# Reshaping a minibinder for an Entamoeba TLDc domain

The target was a TLDc domain-containing protein from Entamoeba, possibly just one domain of it. The binding site spanned strands and loops, mixing aromatic side chains with polar and charged ones.

Target sequence: MQQENTYLSQFPDIIKQLRQLSNLNNAQILFDSRLENWRKNESIFNEKIIGRNNIFILIHDMEGNIFGGYIKTKINKECEWIKDEEAFIFSLESNGRIMTPKSFPIKKDKSQYAILLFSKDFDYLFQIGFGYDIVVTKQNHSNNFLSGVNETSFEYGKLKYPLCGSKTFIVSRIIAIEMN

The starting design was a helical minibinder of 71 residues: MSAKVLQKVIDELAKIFAEYNGVDSTKDLTGEQNQALAEFHMKHMPDLWDLDDEEADKKLEEIKKKYKKKK

Predicted complex (target, then binder):
């Protein structure tokens, strides 16, 4: 019997926002960090998303921001860049810094570098954008680096730190959702 | 650091890494090399993040000389 994930019923505005951003109606949770392992050497994050397309990766940080990346193209392998001309970064909750939902499309000349999944034995979980527009550390990693954001490969306009209000953030929850 | 300087630092470090590993372009890196590039960035970017454009250029030249190839 499959475990029932309650994330979408807990956050009913999120599914509405994901439908709006993707124009797809059905959501399937692929990974939830509160239920599944994302520690160095133990993470099952890649196993849950490889082979899937139309994926929202949502991050809740400790300050209450909700943001992430959308990858339309199938993610087929770790440690190799996924090209996606339709990828975007998004914000669903910014503690009032910007009006949400908001999306930031990938720059045309950066679209070869939409997402890179890191191996189990690496301190980071994944990277969105060649310039580390979002980079997420694994849970309980052994280095001094935090999860971070940079405004490089996506179209942010003149906004500065729109996602979480700072250069770094602490993850509260990671959710991967496939849309159909 | 401005977004333009940050982008330059990221791109120039990637070029240094690619040359050091005998690869003509970052597009030609293997999966293992893509992950190693992330390590290279994380090693060197903290030394560059607070520099202005001129200081960053000088630091990038130092790094380039350090990783200039002789194997």
């Amino acid at each position: 019997m499959q475990q029932e994930n309650t994330y979408l019923s807990q956050f009913p505005d999120i599914i509405k926002q994901l439908r709006q951003l993707s124009n797809l109606n059905n959501a399937q949770i692929l990974f939830d960090s509160r239920l599944e392992n994302w520690r160095k050497n133990e993470s099952i994050f890649n196993e849950k998303i490889i082979g899937r397309n139309n994926i929202f990766i949502l991050i809740h940080d400790m300050e209450g921001n909700i943001f992430g990346g959308y990858i339309k193209t199938k993610i087929n392998k770790e440690c190799e860049w996924i090209k996606d001309e339709e990828a975007f970064i998004f914000s669903l909750e910014s503690n009032g810094r910007i009006m949400t939902p908001k999306s930031f499309p990938i720059k045309k000349d950066k679209s070869q570098y939409a997402i890179l999944l890191f191996s189990k034995d690496f301190d980071y979980l994944f990277q969105i954008g060649f310039g580390y527009d979002i980079v997420v550390t694994k849970q309980n990693h052994s280095n001094n680096f935090l999860s971070g954001v940079n405004e490089t490969s996506f179209e942010y306009g003149k906004l500065k730190y729109p996602l979480c209000g700072s250069k770094t953030f602490i993850v509260s929850r990671i959710i991967a959702i496939e849309m159909n | 650091m401005s977004a333009k300087v940050l982008q330059k630092v990221i791109d120039e470090l990637a070029k240094i890494f690619a040359e050091y590993n005998g690869v003509d372009s970052t597009k030609d890196l293997t999966g293992e090399q893509n992950q190693a590039l992330a390590e290279f960035h994380m090693k060197h970017m903290p030394d560059l993040w607070d520099l202005d454009d001129e200081e960053a250029d000088k630091k990038l030249e130092e790094i380039k000389k350090k990783y200039k190839k002789k194997k």

Every structure and binding outcome here was computed, not measured. A script chose swaps in the binder, and each candidate was compared with its parent, the best design up to that point.

## M42F + P46L

In the binder's second helix, Met42 rested against the target's Tyr124 and Phe145, while Pro46 only grazed Phe145. Following these swaps, the binder was predicted to bind more strongly, and it became the parent.

Phe42 kept the target's Tyr124 and reached Tyr132, Val135 and Gly148, whereas Leu46 found no lasting partner. The ring may have filled this aromatic patch better, and removing proline may have steadied the helix, but neither swap was tested alone.

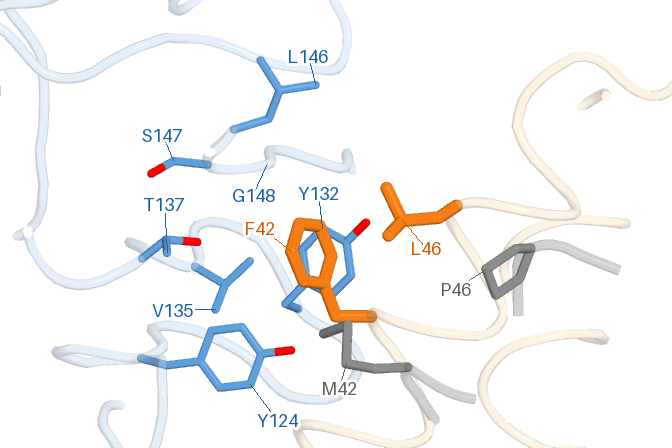
M42F + P46L near the target's Tyr124, Tyr132 and Val135, with old side chains gray, new ones orange and target residues blue. Here and below, any dashes link polar atoms that lie close in one sampled model; the text counts only contacts that most of the models share.

## L6Y + Q7Y

In the first helix, Leu6 lay against the target's Asn150 and Thr152, and Gln7 brushed Lys110 and Thr152. The modelling suggested that this candidate might well bind less tightly than the parent, which stayed.

Tyr6 added hydrogen bonds to the target's Asn150 and the Glu151 backbone, and Tyr7 settled against Thr152. These added contacts did not explain the setback.

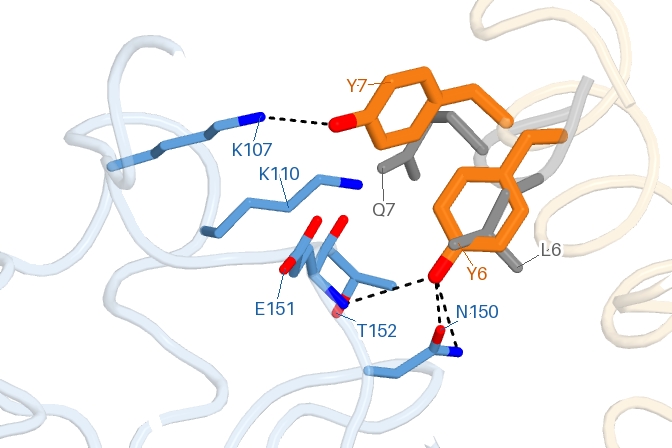
L6Y + Q7Y beside the target's Lys110, Asn150, Glu151 and Thr152.

## H41A + W49Y

The binder's His41 touched the target's Phe130 and Tyr132, while Trp49 hydrogen-bonded to Tyr132 and leaned on Lys167 and Thr168. According to the prediction, this candidate bound far worse than the parent and was dropped.

Ala41 kept only Tyr132 and Tyr49 only Lys167. The binder's Asp11 also lost its salt bridge to the target's Lys110. Shrinking both side chains probably left the area around Tyr132 poorly covered.

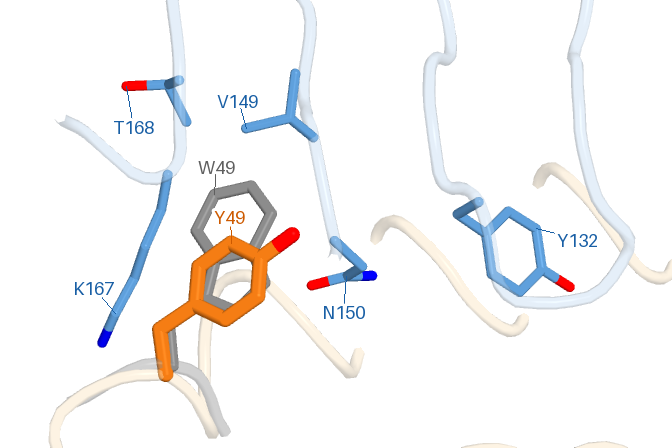
W49Y near the target's Tyr132, Lys167 and Thr168.

## Q35R + F42Y

The binder's Gln35 nestled among the target's Cys79, Phe118 and Phe122, hydrogen-bonding to Ser119 and its backbone. Phe42 occupied the patch around Tyr124. These swaps yielded a binder expected to grip far less firmly, so the parent remained.

The binder shifted position, Arg35 held on to nothing consistently, and Tyr42 retained only the target's Tyr132. Losing glutamine's hydrogen bonds was a plausible cause, though the new hydroxyl could also have contributed.

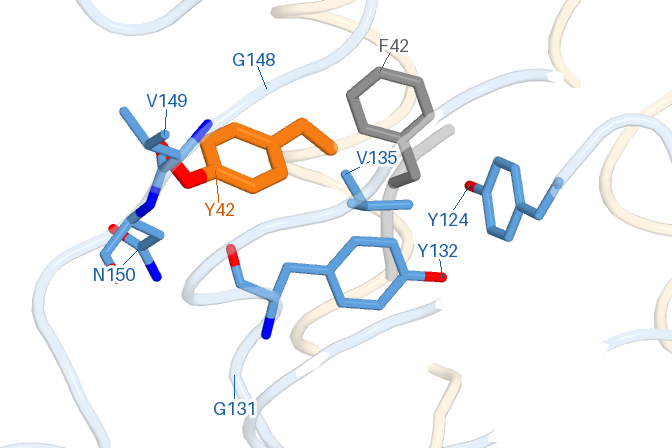
F42Y among the target's Tyr124, Tyr132, Val135 and Gly148.

## A14M + A36R

Ala14, in the first helix, sat against the target's Phe130, and Ala36, in the second, skimmed Phe122. In the simulation, the pair appeared to compromise binding, and it was set aside.

Met14 still met Phe130 and Arg36 now lay against Phe122, but the salt bridge from the binder's Asp11 to the target's Lys110 disappeared. Extra bulk at position 14 may have nudged the first helix.

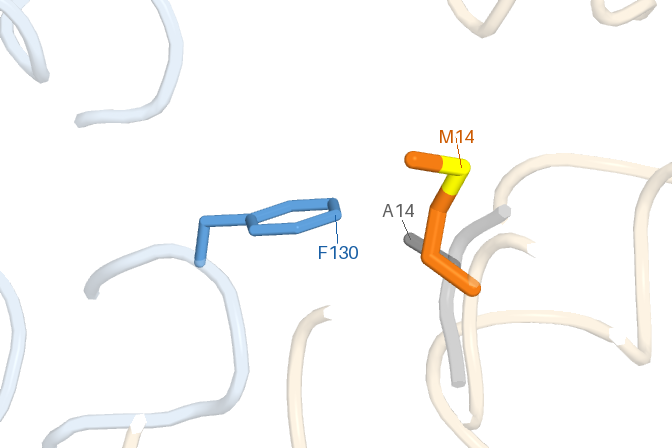
A14M next to the target's Phe130.

## L6N + A38L

The binder's Leu6 contacted the target's Asn150 and Thr152, and Ala38 faced Phe118. With these swaps, predicted binding became much weaker, and the parent was kept.

The model could not place this binder reliably, leaving no new contacts to interpret. Leucine may have been too large for position 38, or asparagine too polar to replace Leu6.

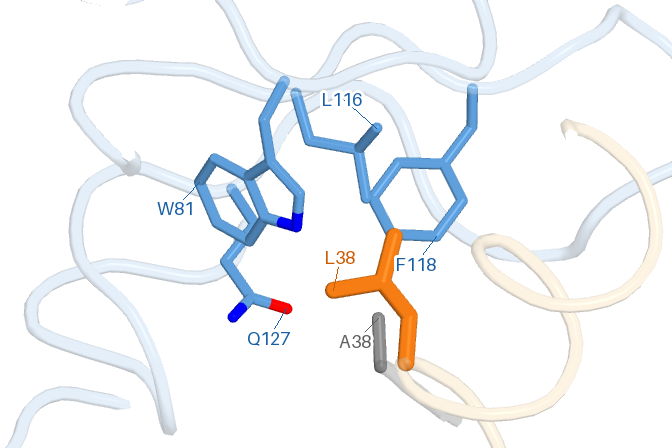
A38L, overlaid on the parent's pose, near the target's Trp81, Leu116, Phe118 and Gln127.

## L6F

This candidate changed only the binder's Leu6, the neighbor of the target's Asn150 and Thr152. Taken alone, the swap might well loosen binding, the prediction indicated, and it was not kept.

Phe6 touched Asn150 but lost Thr152. Together with the tyrosine and asparagine candidates, this suggested that leucine's branched, nonpolar shape suited the spot.

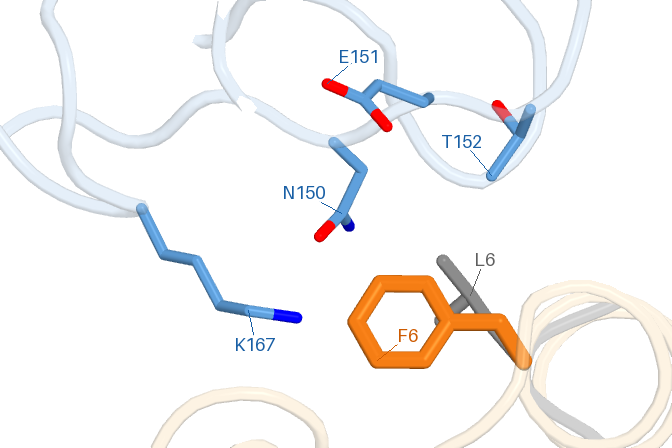
L6F beside the target's Asn150 and Thr152.

## G31E

Gly31, early in the binder's second helix, made only glancing contact with the target's Cys79. The model had this variant binding far worse than the parent, so glycine stayed.

No dependable binding arrangement emerged. Glycine has no side chain and may have let the helix approach the target closely. Glutamate brought both bulk and a negative charge near the target's Glu78 and Glu80.

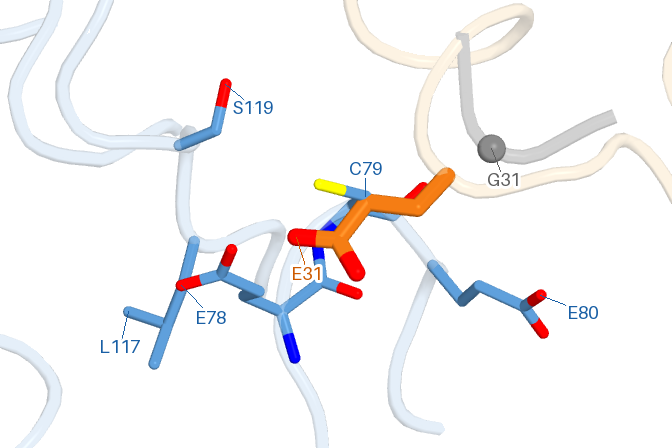
G31E, overlaid on the parent's pose, near the target's Glu78, Cys79 and Glu80.

## K27Y + A36S

Lys27, in a binder loop, brushed the target's Gln112 and Tyr113, and Ala36 grazed Phe122. The pair produced a binder predicted to grip about as firmly as the parent, which kept its place.

Tyr27 rested on the target's Gln112, Ser36 remained marginal, and the binder's Leu6 lost touch with the target's Asn150. Both swapped positions seemed peripheral enough to tolerate these changes.

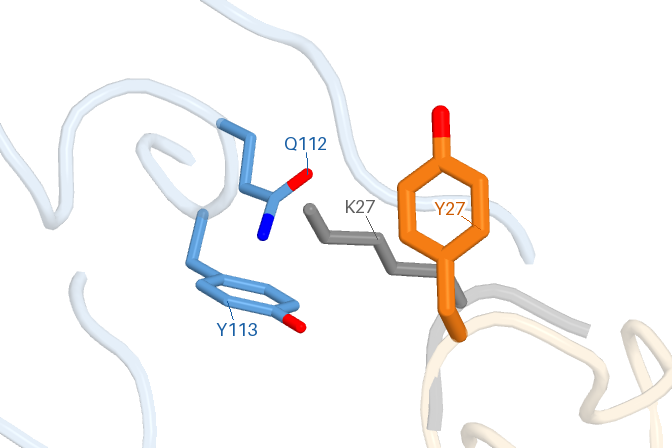
K27Y beside the target's Gln112 and Tyr113.

## A14L + E32D

The binder's Ala14 adjoined the target's Phe130, while Glu32 scarcely reached Phe122. In the calculation, these swaps appeared to damage binding severely, and they were discarded.

The binder's placement became uncertain. As with methionine, a larger residue at position 14 may have crowded Phe130, although aspartate, a poorer helix former than glutamate, could share the blame.

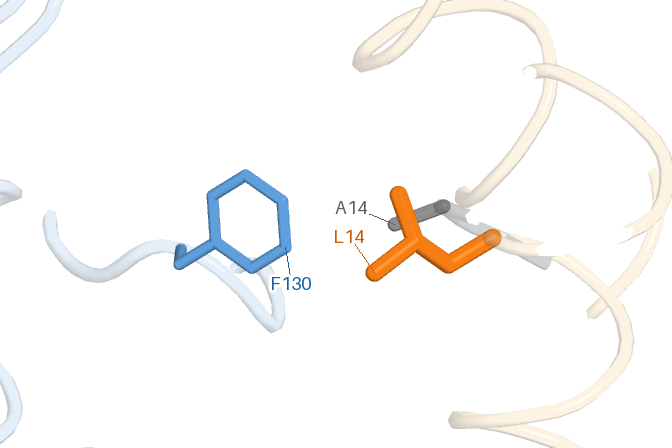
A14L next to the target's Phe130.

## Q7E + K27S

The binder's Gln7 lightly touched the target's Lys110 and Thr152, and Lys27 skirted Gln112 and Tyr113. After these swaps, the binder was expected to bind more strongly, and it became the new parent.

Glu7 only brushed the target's Lys107 and Lys110, and Ser27 made no persistent contact. Direct contacts explained little, but adding an acid and removing a base may have suited this lysine-bearing edge of the target.

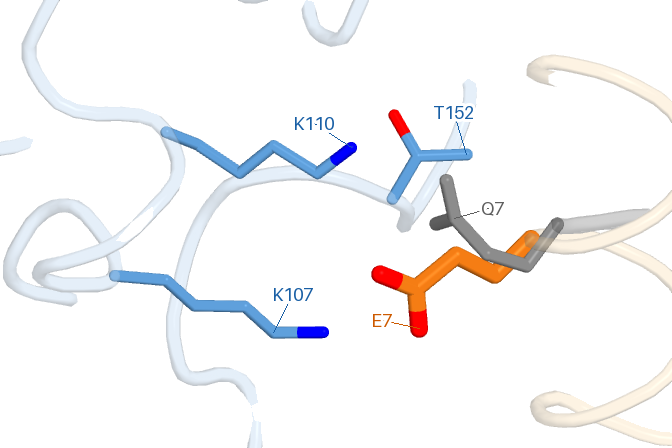
Q7E near the target's Lys107, Lys110 and Thr152.

## F42R

In this parent, Phe42 lay among the target's Tyr124, Tyr132, Val135, Ser147 and Gly148. On its own, the swap might well tighten binding, according to the model, and it was carried forward.

Arg42 kept both tyrosines and Val135 while adding a hydrogen bond to the backbone of the target's Leu146. Arginine's long stem and flat, polar tip probably let it lie against the rings and still reach that backbone.

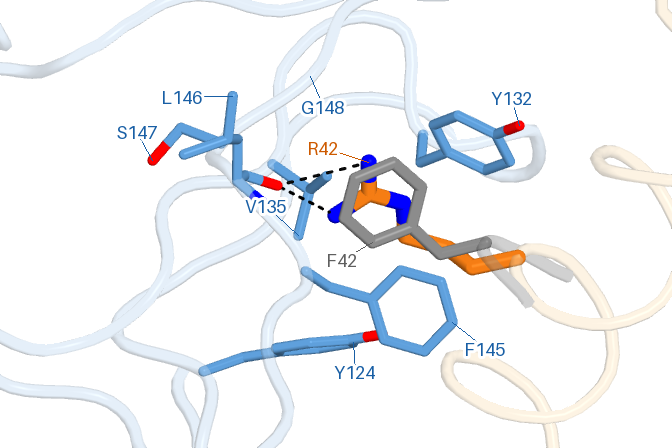
F42R among the target's Tyr124, Tyr132, Val135 and Leu146.

## N34Y + R42H

The binder's Asn34 hydrogen-bonded to the backbone of the target's Cys79 and touched Leu116. Arg42 linked the tyrosine patch to Leu146. The prediction put this candidate's binding far below the parent's, and both swaps were rejected.

Tyr34 traded its old partners for the target's Trp81. His42 lost Val135 but kept the tyrosines and the Leu146 bond, adding Phe145 and a hydrogen bond to Tyr124. That made position 34 the likelier culprit, though neither swap was isolated.

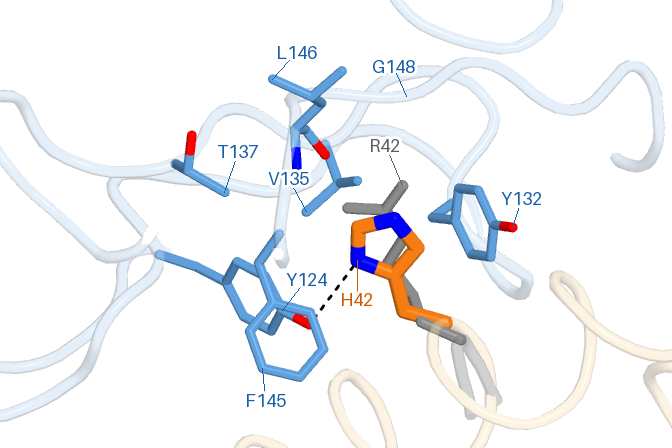
R42H near the target's Tyr124, Tyr132, Phe145 and Leu146.

## M1F + G31M

Met1, at the binder's tip, had no regular target partner, and Gly31 just reached the target's Cys79. Together, the swaps gave a far weaker predicted grip, leaving the parent unchanged.

The model found no convincing placement. Since uncharged methionine accompanied the same result as glutamate, lack of room at position 31 seemed the simplest explanation, although Phe1 could not be excluded.

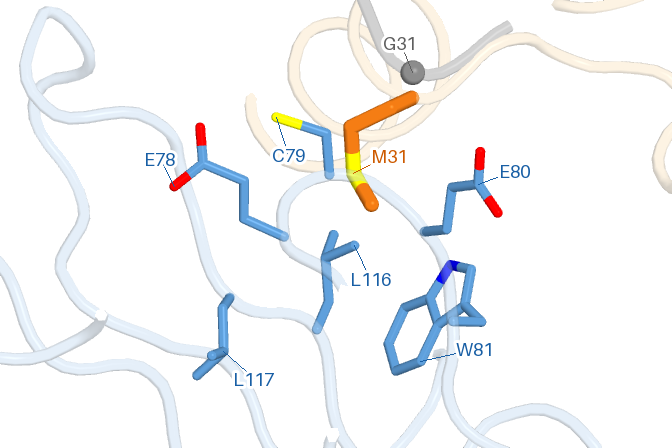
G31M, overlaid on the parent's pose, near the target's Cys79, Glu80 and Trp81.

## I10Y + A38S

The binder's Ile10 covered the target's Phe130 and Gly131, while Ala38 sat against Phe118 and Tyr124. Computationally, the pair appeared to weaken binding sharply, and it was not adopted.

Tyr10 left Phe130, reaching the target's Thr152 and hydrogen-bonding to Tyr132 and Asn150. Ser38 kept its neighbors and bonded to the target's Gln127. The new hydrogen bonds may not have repaid the lost Phe130 contact or the cost of burying polar groups.

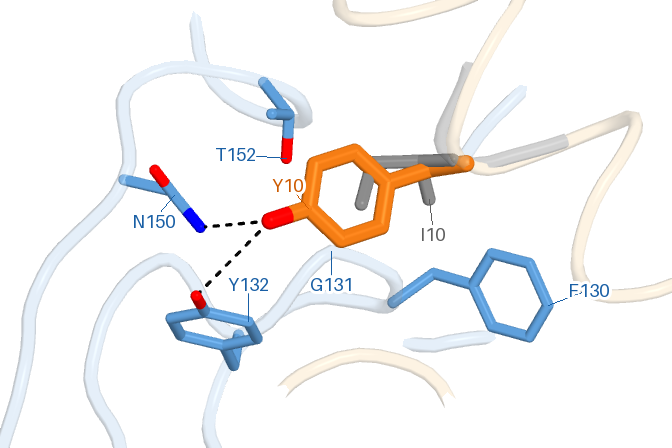
I10Y among the target's Phe130, Gly131, Tyr132 and Asn150.

## What this target wants

The best design carried Q7E + K27S + M42R + P46L and was predicted to bind far better than the start, with a confidently modelled interface.

Final sequence: MSAKVLEKVIDELAKIFAEYNGVDSTSDLTGEQNQALAEFHRKHMLDLWDLDDEEADKKLEEIKKKYKKKK

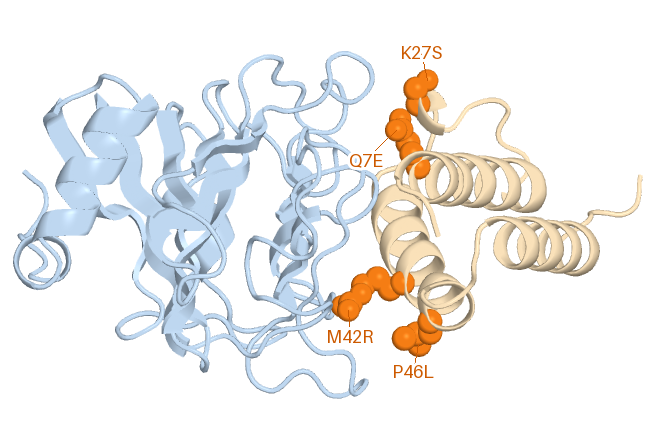
The final complex, with the target pale blue, the binder pale orange and side chains that differ from the start as orange spheres.

The predictions favored nonpolar cover for the target's Phe130, supplied by the binder's Ile10, Ala14 and Leu37, with Leu6 against the target's Asn150 and Thr152. Around the target's Tyr124 and Tyr132, they favored substantial side chains: His41, Trp49 and especially Arg42, which combined packing with a backbone hydrogen bond. The binder's Leu46 ended up against the target's Phe145.

The favored polar residues had specific partners. The amides of the binder's Asn34 and Gln35 bonded to the target's Cys79 backbone and Ser119, respectively. In the final model, acids met the target's lysines: Glu7 with Lys107 and Lys110, Asp11 with Lys110, and Asp50 with Lys167.

The predictions argued against any bulk at Gly31 and against a ring at position 6. They also favored keeping alanine at 14 and 38, though that evidence came from paired swaps. Above all, they discouraged giving up a snug existing fit merely to add hydrogen bonds.